# Fitting a nanobody to an acidic and hydrophobic site on a YceI-like protein

How do you cover nonpolar side chains when they sit right beside a cluster of glutamates? Hydrophobic groups favor burial, while carboxylates need water or a polar partner. That was the problem at this site on a lipid/polyisoprenoid-binding YceI-like domain-containing protein from Polynucleobacter.

Target sequence: MRNNVSFFRKGLVAILAMTLSASLYAVEYSSIDVAKSKITFTTKLMGSKLAGGFGKFSGKVSFNPDEPEKAKASLMIDIASFNAGGEELQEEAKGKDWFSTKLYPNAIFTSDAVKVTGPNSLEIHGSLAIKGKSLPVVIAAKYQTQGKQIIFDASFQLLRLDYGLGAGNWADTSAISNEVPVKVNLVLNQK

Starting nanobody (VHH): QVQLVESGGGLVQTGGSLRLSCAASGRTSGLKAMGWFRQAPGKEREFVSSINWSGGTTFYANSVKGRFTISRDNAKNTVYLQMNSLKAEDTAVYYCAATLIKLRSGPNEKYYAYWGQGTQVTVSS

Structure prediction before any mutation:
Amino acid sequence: MRNNVSFFRKGLVAILAMTLSASLYAVEYSSIDVAKSKITFTTKLMGSKLAGGFGKFSGKVSFNPDEPEKAKASLMIDIASFNAGGEELQEEAKGKDWFSTKLYPNAIFTSDAVKVTGPNSLEIHGSLAIKGKSLPVVIAAKYQTQGKQIIFDASFQLLRLDYGLGAGNWADTSAISNEVPVKVNLVLNQK
Amino acid sequence: QVQLVESGGGLVQTGGSLRLSCAASGRTSGLKAMGWFRQAPGKEREFVSSINWSGGTTFYANSVKGRFTISRDNAKNTVYLQMNSLKAEDTAVYYCAATLIKLRSGPNEKYYAYWGQGTQVTVSS
Repeated sequence: MRNNVSFFRKGLVAILAMTLSASLYAVEYSSIDVAKSKITFTTKLMGSKLAGGFGKFSGKVSFNPDEPEKAKASLMIDIASFNAGGEELQEEAKGKDWFSTKLYPNAIFTSDAVKVTGPNSLEIHGSLAIKGKSLPVVIAAKYQTQGKQIIFDASFQLLRLDYGLGAGNWADTSAISNEVPVKVNLVLNQK
Repeated sequence: QVQLVESGGGLVQTGGSLRLSCAASGRTSGLKAMGWFRQAPGKEREFVSSINWSGGTTFYANSVKGRFTISRDNAKNTVYLQMNSLKAEDTAVYYCAATLIKLRSGPNEKYYAYWGQGTQVTVSS
């Protein structure tokens, strides 16, 4: 007479208590390592290649690799940190024909949607404000995790004339291209 | 959108003088500086002199300092290069150039957006 199966059903409750701790391993990256990050661009000036960047920026980012579509980012770029080869170009860029930095000291990016486009690949939709004009942008990004850091490589094409960057003779696209490729290398620390 | 026309080139003896002119026309309101470059046969084009449109700051190559003088006539949109104490080494095609960038030095050729066709200067002994 062996009929003990009903008395062992209460032992299953103890096993369920051990599975609750596994849900605490979600990883979020939110702290920008500005010293390891950079914003760069390339263009042609009078037919010659010109490279430059912005050395000062800050922002708020929230990225979880398990939920990439929920990512949020905002960046503020100090336009006076513009560097492009020489003092003459940097002074011209601060002027009213270009950035007009006395009136518009910062460029501001704000994300509004993120789409996954493949393995570690994103399409980031947002707005970019430069010189008092805010326009929609779409940014292609790839990322890779390196220990407690995650590295984003992002790119988009800036249409400078849509922002009024380059007035008067500078509107001639043979002097400097309308299309300005921008690269952003953004290093985030784990929260 | 800017045309530059040089004049005043020619043949001159060593120790002589010559005055080059460069007239700018078209959309000239954006010009920040004008100047001169030269190219001798078989040599790279080299900087000679330039002048900022506002403030009148001038720049000279070391090889011409004290012998050449750049000046500007604002009413005529014209720059002049007075060349004194000419040497055989000054023989070249002289090009007028103009830039949309205010200069802090003259030699950066890639800043000059507009170029003339050139005028020949020949210094004979």

Every structure and binding outcome here came from computational prediction, not measurement. Residues are numbered sequentially along each chain, without an antibody numbering scheme.

The target offered an acidic helix (Glu87, Glu88, Leu89, Glu91, Glu92), a stretch of strand and loop (Leu45, Met46, Ser48), and a patch around Asn169 and Trp170. The nanobody met these with CDR1 and CDR3. Each step applied one or more replacements to the incumbent, meaning the best design so far, and was judged against it.

## CDR3 along the target's strand and helix

In step 1, K110Y was predicted to be deleterious. The binder's Lys110 had only grazed target Leu45, Met46 and Ser48. Tyrosine kept faint contact with the latter two, while the neighboring binder Tyr111 stopped packing against Leu45. The new ring may have disturbed its neighbor without adding much itself.

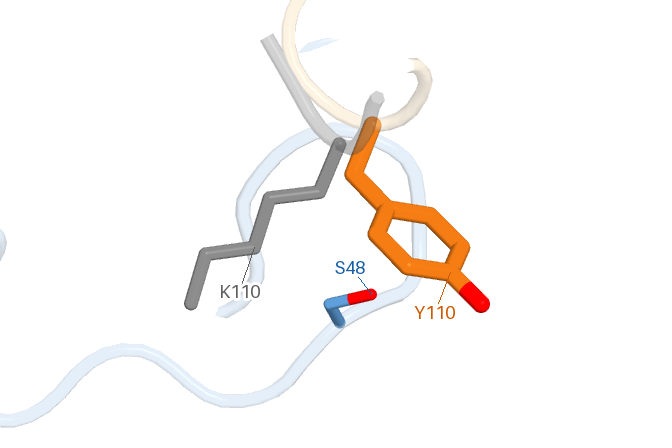
K110Y beside target Ser48, with the old side chain in gray, the new one in orange and the target in blue. These views use one predicted model apiece and draw its polar contacts as dashes; the text goes by what most predictions agree on, which may be fewer bonds.

Step 2 combined R27K, L103V and Y111G and gave a far poorer predicted binder, with no reliable docked arrangement. In CDR1, Arg27 had rested on target Asn169 and made a backbone hydrogen bond to it. In CDR3, Leu103 had brushed target Glu88, and Tyr111 had covered target Leu45, Glu88 and Leu89. Losing that ring was a plausible cause, but the replacements were not separated.

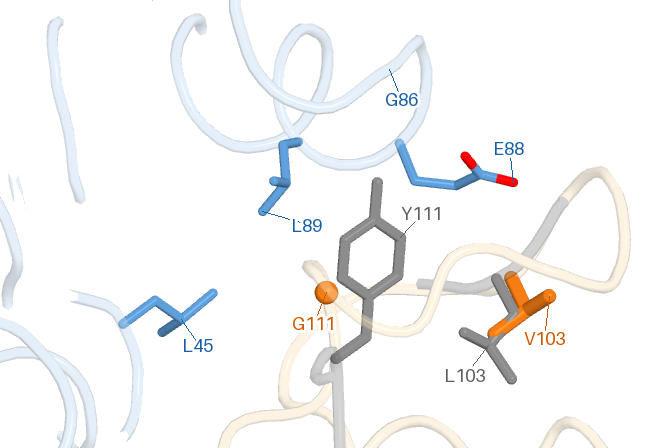
Y111G and L103V with target Leu45, Gly86, Glu88 and Leu89.

## Around target Trp170 and Met46

L100P, in step 3, made a poorer predicted binder. At this CDR3 position, leucine and proline both packed against target Asn169 and Trp170, so the contacts did not explain the decline.

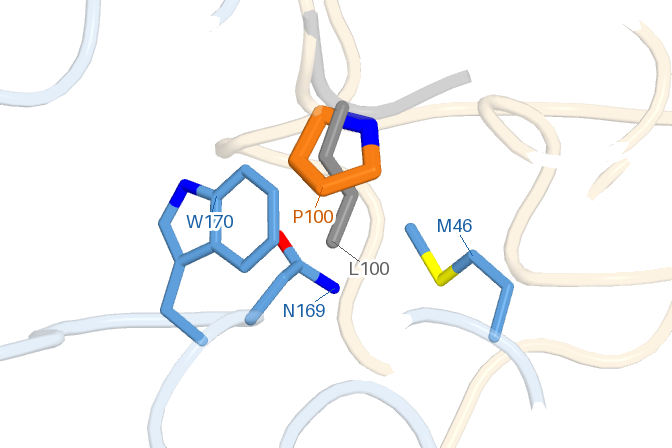
L100P near target Met46, Asn169 and Trp170.

Step 4 introduced A113L, which was predicted to be beneficial and was carried forward. Ala113 in CDR3 had lain against target Met46. Leucine kept that contact and also reached target Ala175, probably filling nonpolar space that a methyl group had left open.

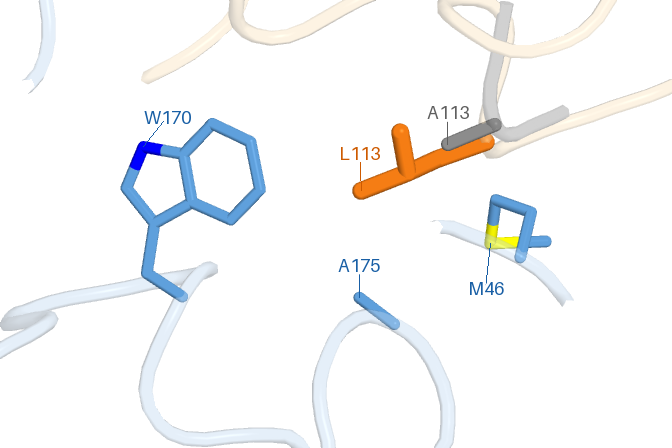
A113L with target Met46, Trp170 and Ala175.

Together, G30A, Y111F and Y114W were predicted to be strongly deleterious in step 5. The binder's Gly30 had skimmed target Asn169, its Tyr114 had hydrogen-bonded to that residue, and its Tyr111 had spanned the strand and helix. The variant could not be placed with confidence. Reduced CDR1 flexibility, either lost hydroxyl or the bulkier indole could each have contributed.

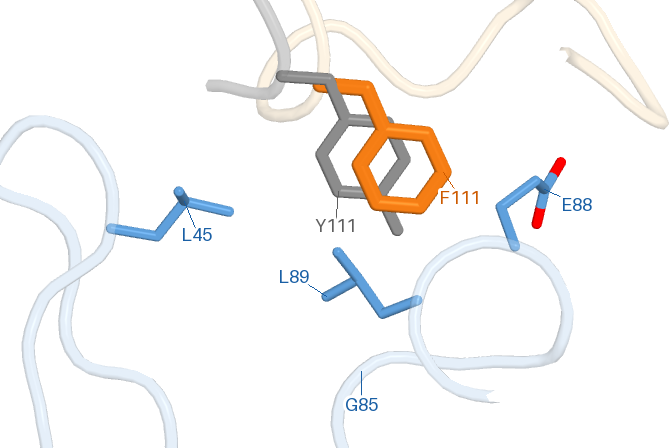
Y111F among target Leu45, Gly85, Glu88 and Leu89.

Step 6 applied L100P to the design carrying Leu113, and this better predicted binder became the incumbent. Proline retained leucine's contacts with target Asn169 and Trp170. Elsewhere, binder Lys110 settled onto target Leu45, and binder Tyr114 onto target Asn169. Only A113L distinguished this background from that of step 3, so proline's effect depended on it. Perhaps restricting the backbone helped only once the other end of CDR3 was better seated.

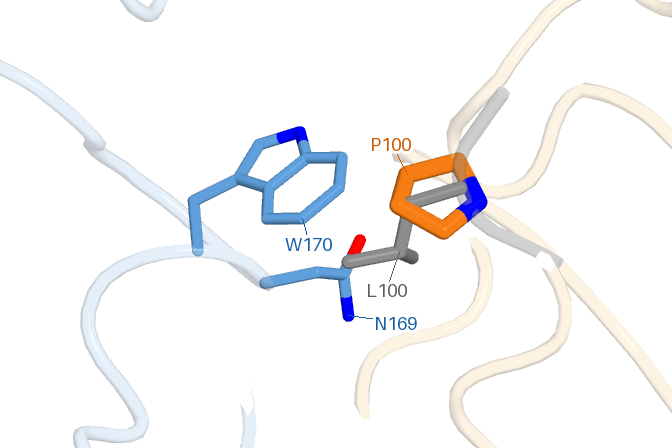
L100P against target Asn169 and Trp170.

## The acidic helix and the neighboring strand

In step 7, K32Y, L103R and S105K produced a much poorer predicted binder. Lys32 in CDR1 had formed a salt bridge with target Glu92, while binder Leu103 and Ser105 had lightly touched target Glu88. No dependable complex emerged, despite the extra positive charge near the acidic helix. Tyrosine cannot make the salt bridge, although the two CDR3 replacements may have mattered as much.

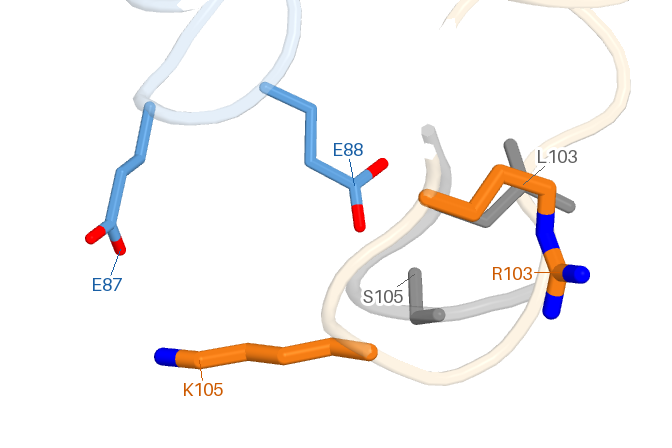
S105K and L103R near target Glu87 and Glu88.

Step 8 tried K110Y on the current incumbent, where it was again predicted to be deleterious. Lysine had packed against target Leu45 and Ser48, whereas tyrosine held only Ser48. Binder Ser105 gained a backbone hydrogen bond to target Glu88, apparently too little to compensate.

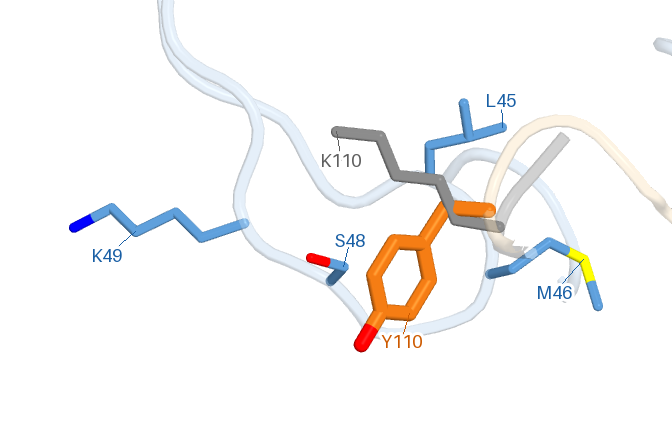
K110Y with target Leu45, Met46, Ser48 and Lys49.

A33G, I101L and K110Y came together in step 9 and were predicted to be beneficial, so all three were kept. In CDR3, Ile101 had contacted target Glu88 and Trp170, and leucine extended this to Leu89 and Glu92. Position 33 in CDR1 had no consistent target contact as either alanine or glycine. As in step 8, binder Tyr110 lay on target Ser48 and binder Ser105 gained its hydrogen bond.

Since K110Y alone had fared worse on this same incumbent, the gain seemed to require one or both of the other replacements. Leucine branches farther from the backbone than isoleucine and may have fitted the helix better, but an indirect effect of Gly33 could not be excluded.

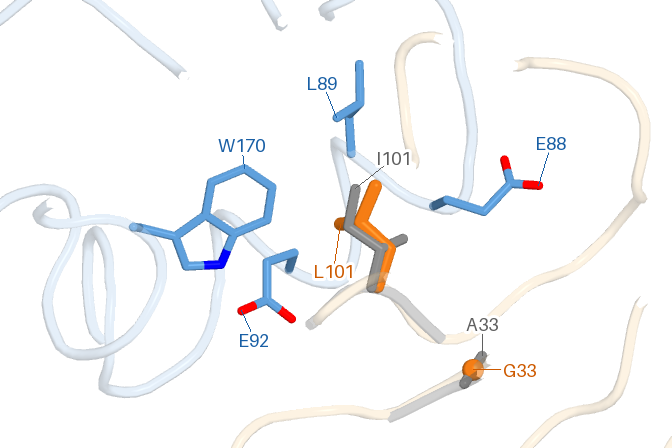
I101L and A33G with target Glu88, Leu89, Glu92 and Trp170.

With L101Y, step 10 yielded a far poorer predicted binder. Leucine had nestled among target Glu88, Leu89, Glu92 and Trp170, and the tyrosine variant had no trustworthy placement. The space was probably too tight for a long, rigid ring with a polar tip.

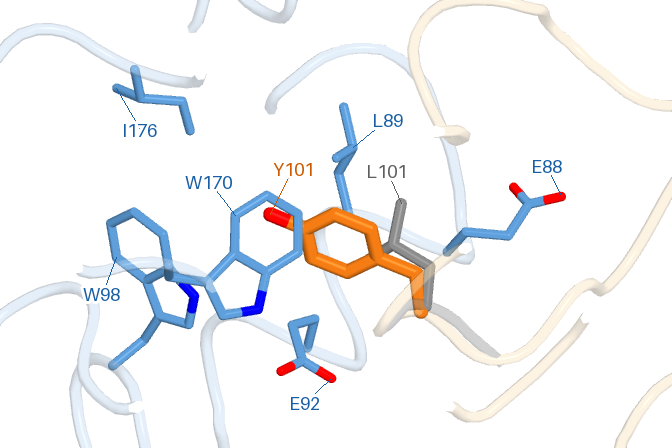
L101Y laid onto the earlier design's pose, among target Glu88, Leu89, Glu92, Trp98, Trp170 and Ile176.

Step 11 made L103S, which was predicted to be highly deleterious. Binder Leu103 had scarcely reached target Glu88, yet serine left the docking uncertain. So slight a contact did not explain so large an effect. Leucine may instead have supported the shape of CDR3.

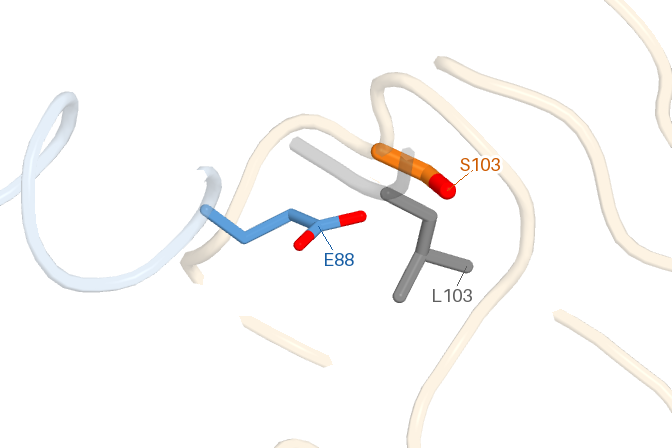
L103S beside target Glu88.

For L103A, S105R and Y114F in step 12, the prediction was strongly deleterious, and no clear binding mode was found. Binder Ser105 had made a backbone hydrogen bond to target Glu88, and binder Tyr114 had both packed and hydrogen-bonded with target Asn169. Phenylalanine lacks tyrosine's hydroxyl, but the simultaneous loss of Leu103, sensitive on its own in step 11, prevented assigning blame.

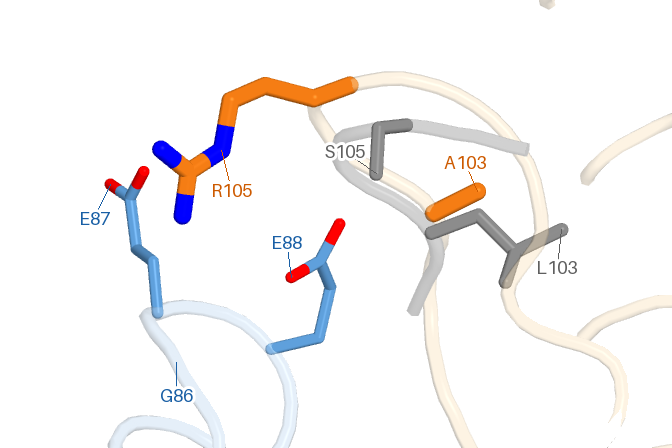
S105R and L103A near target Gly86, Glu87 and Glu88.

K102M was predicted to be neutral in step 13, and the incumbent stayed. Lys102 in CDR3 had brushed target Glu88 and Glu91, while methionine brushed only Glu88. The salt bridge between binder Arg104 and target Glu91 also disappeared, suggesting that neither it nor the lysine's charge was decisive. Exposed ion pairs often contribute little because water competes for both partners.

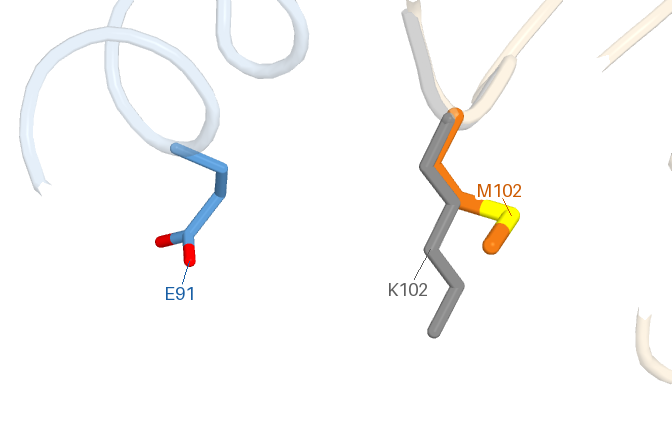
K102M beside target Glu91.

## The edges of the CDR3 footprint

Step 14, Y110W, gave a much poorer predicted binder. Tyrosine had rested on target Ser48, and tryptophan added target Leu45, while binder Tyr111 gained a hydrogen bond to the backbone of target Gly86. These contacts did not account for the result, a reminder that touching more of a target need not improve a design.

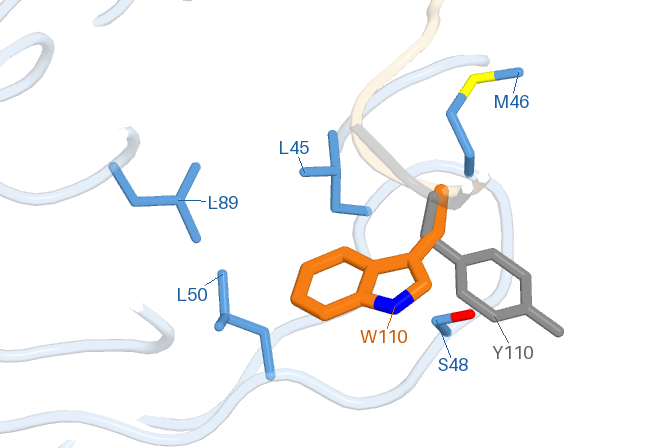
Y110W with target Leu45, Met46, Ser48, Leu50 and Leu89.

In step 15, L103W was predicted to be severely deleterious. Leucine's glancing contact with target Glu88 gave way to a complex that could not be modelled reliably. With both small, polar serine and large, aromatic tryptophan disfavored, the loop seemed to need something close to leucine's size and shape.

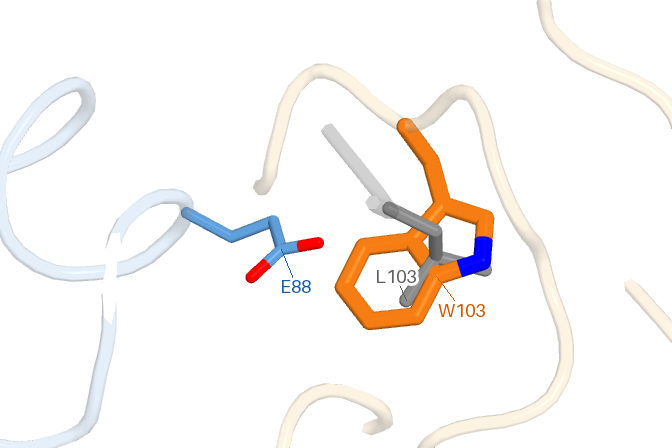
L103W beside target Glu88.

The Y112R variant of step 16 was a far poorer predicted binder. Binder Tyr112 had made only marginal contact with target Met46, but arginine left no convincing docked structure. Direct contacts offered little explanation, so the ring may have helped organize the nanobody's own loop.

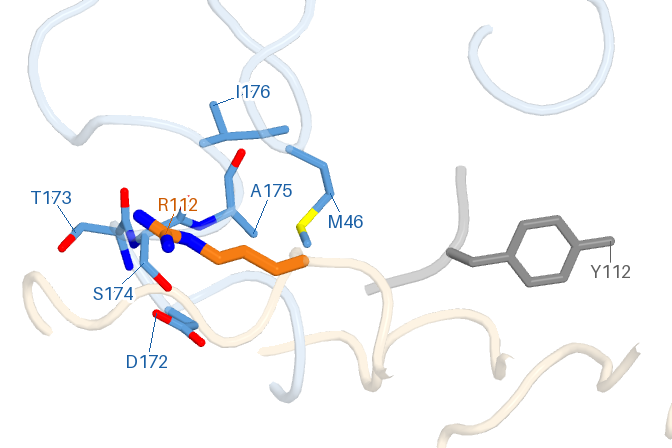
Y112R laid onto the earlier design's pose, near target Met46 and Asp172 through Ile176.

## CDR1 at target Asn169, and CDR3 across the helix

R27H came out as predicted neutral in step 17 and was not retained. Arginine's backbone hydrogen bond to target Asn169 dwindled to a light touch with histidine, while binder Tyr111 gained a hydrogen bond to the backbone of target Gly86. Either those changes offset each other or neither mattered much.

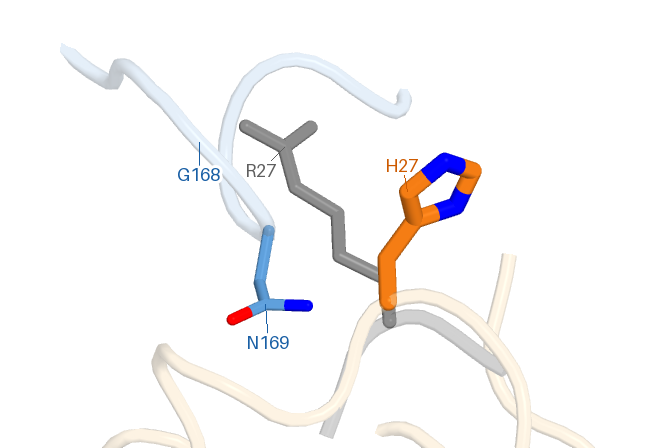
R27H near target Gly168 and Asn169.

Step 18 combined L101I, S105Y and Y111R, and the set was predicted to be strongly deleterious. Isoleucine kept target Trp170 but lost leucine's contacts with Glu88, Leu89 and Glu92. Binder Tyr105 retained the backbone hydrogen bond to target Glu88 and added packing there.

Binder Arg111 formed a salt bridge with target Glu88 and a hydrogen bond to the backbone of target Gly85, but of tyrosine's packing partners it kept only Leu89. Binder Leu113 also lost its contact with target Trp170. The new polar interactions apparently could not repay the lost packing, though no single replacement was isolated.

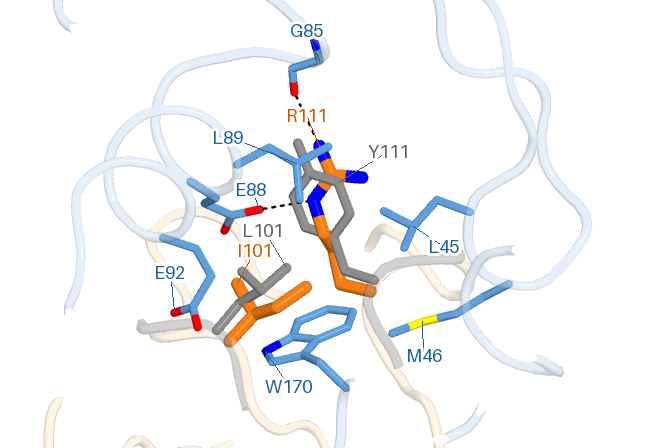
Y111R and L101I with target Leu45, Met46, Gly85, Glu88, Leu89, Glu92 and Trp170.

## The interface as a whole

The best design was the incumbent from step 9. Carrying A33G, L100P, I101L, K110Y and A113L, it was a far better predicted binder than the start, and its interface was modelled with confidence.

Final nanobody: QVQLVESGGGLVQTGGSLRLSCAASGRTSGLKGMGWFRQAPGKEREFVSSINWSGGTTFYANSVKGRFTISRDNAKNTVYLQMNSLKAEDTAVYYCAATPLKLRSGPNEYYYLYWGQGTQVTVSS

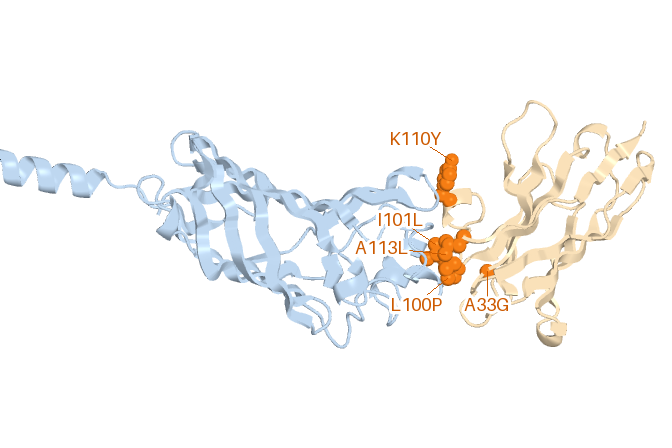
The whole final complex, with the target in pale blue, the binder in pale orange and the side chains that differ from the start as orange spheres.

The predictions favored a closely fitted, largely nonpolar CDR3 surface. Binder Leu101 linked the target's acidic helix to Trp170, binder Tyr111 linked that helix to Leu45, and binder Leu113 covered target Met46, Trp170 and Ala175. Proline at binder position 100 suited target Asn169 and Trp170, but was favored only with Leu113 present.

Polar contacts surrounded this core, although their individual worth was not isolated. The binder's Lys32 and Arg104 paired with target Glu92 and Glu91, its Arg104 and Ser105 made backbone hydrogen bonds to target Glu88, and its Arg27 and Tyr114 hydrogen-bonded to target Asn169. Binder positions 27 and 102 tolerated histidine and methionine, respectively.

The predictions also favored keeping the binder's Leu103 and Tyr112, however little they touched the target, and gave no evidence that Tyr110 helped by itself. They argued against tyrosine at 101, tryptophan at 110, and combinations that gave up well-fitted nonpolar side chains for more positive charge near the glutamates.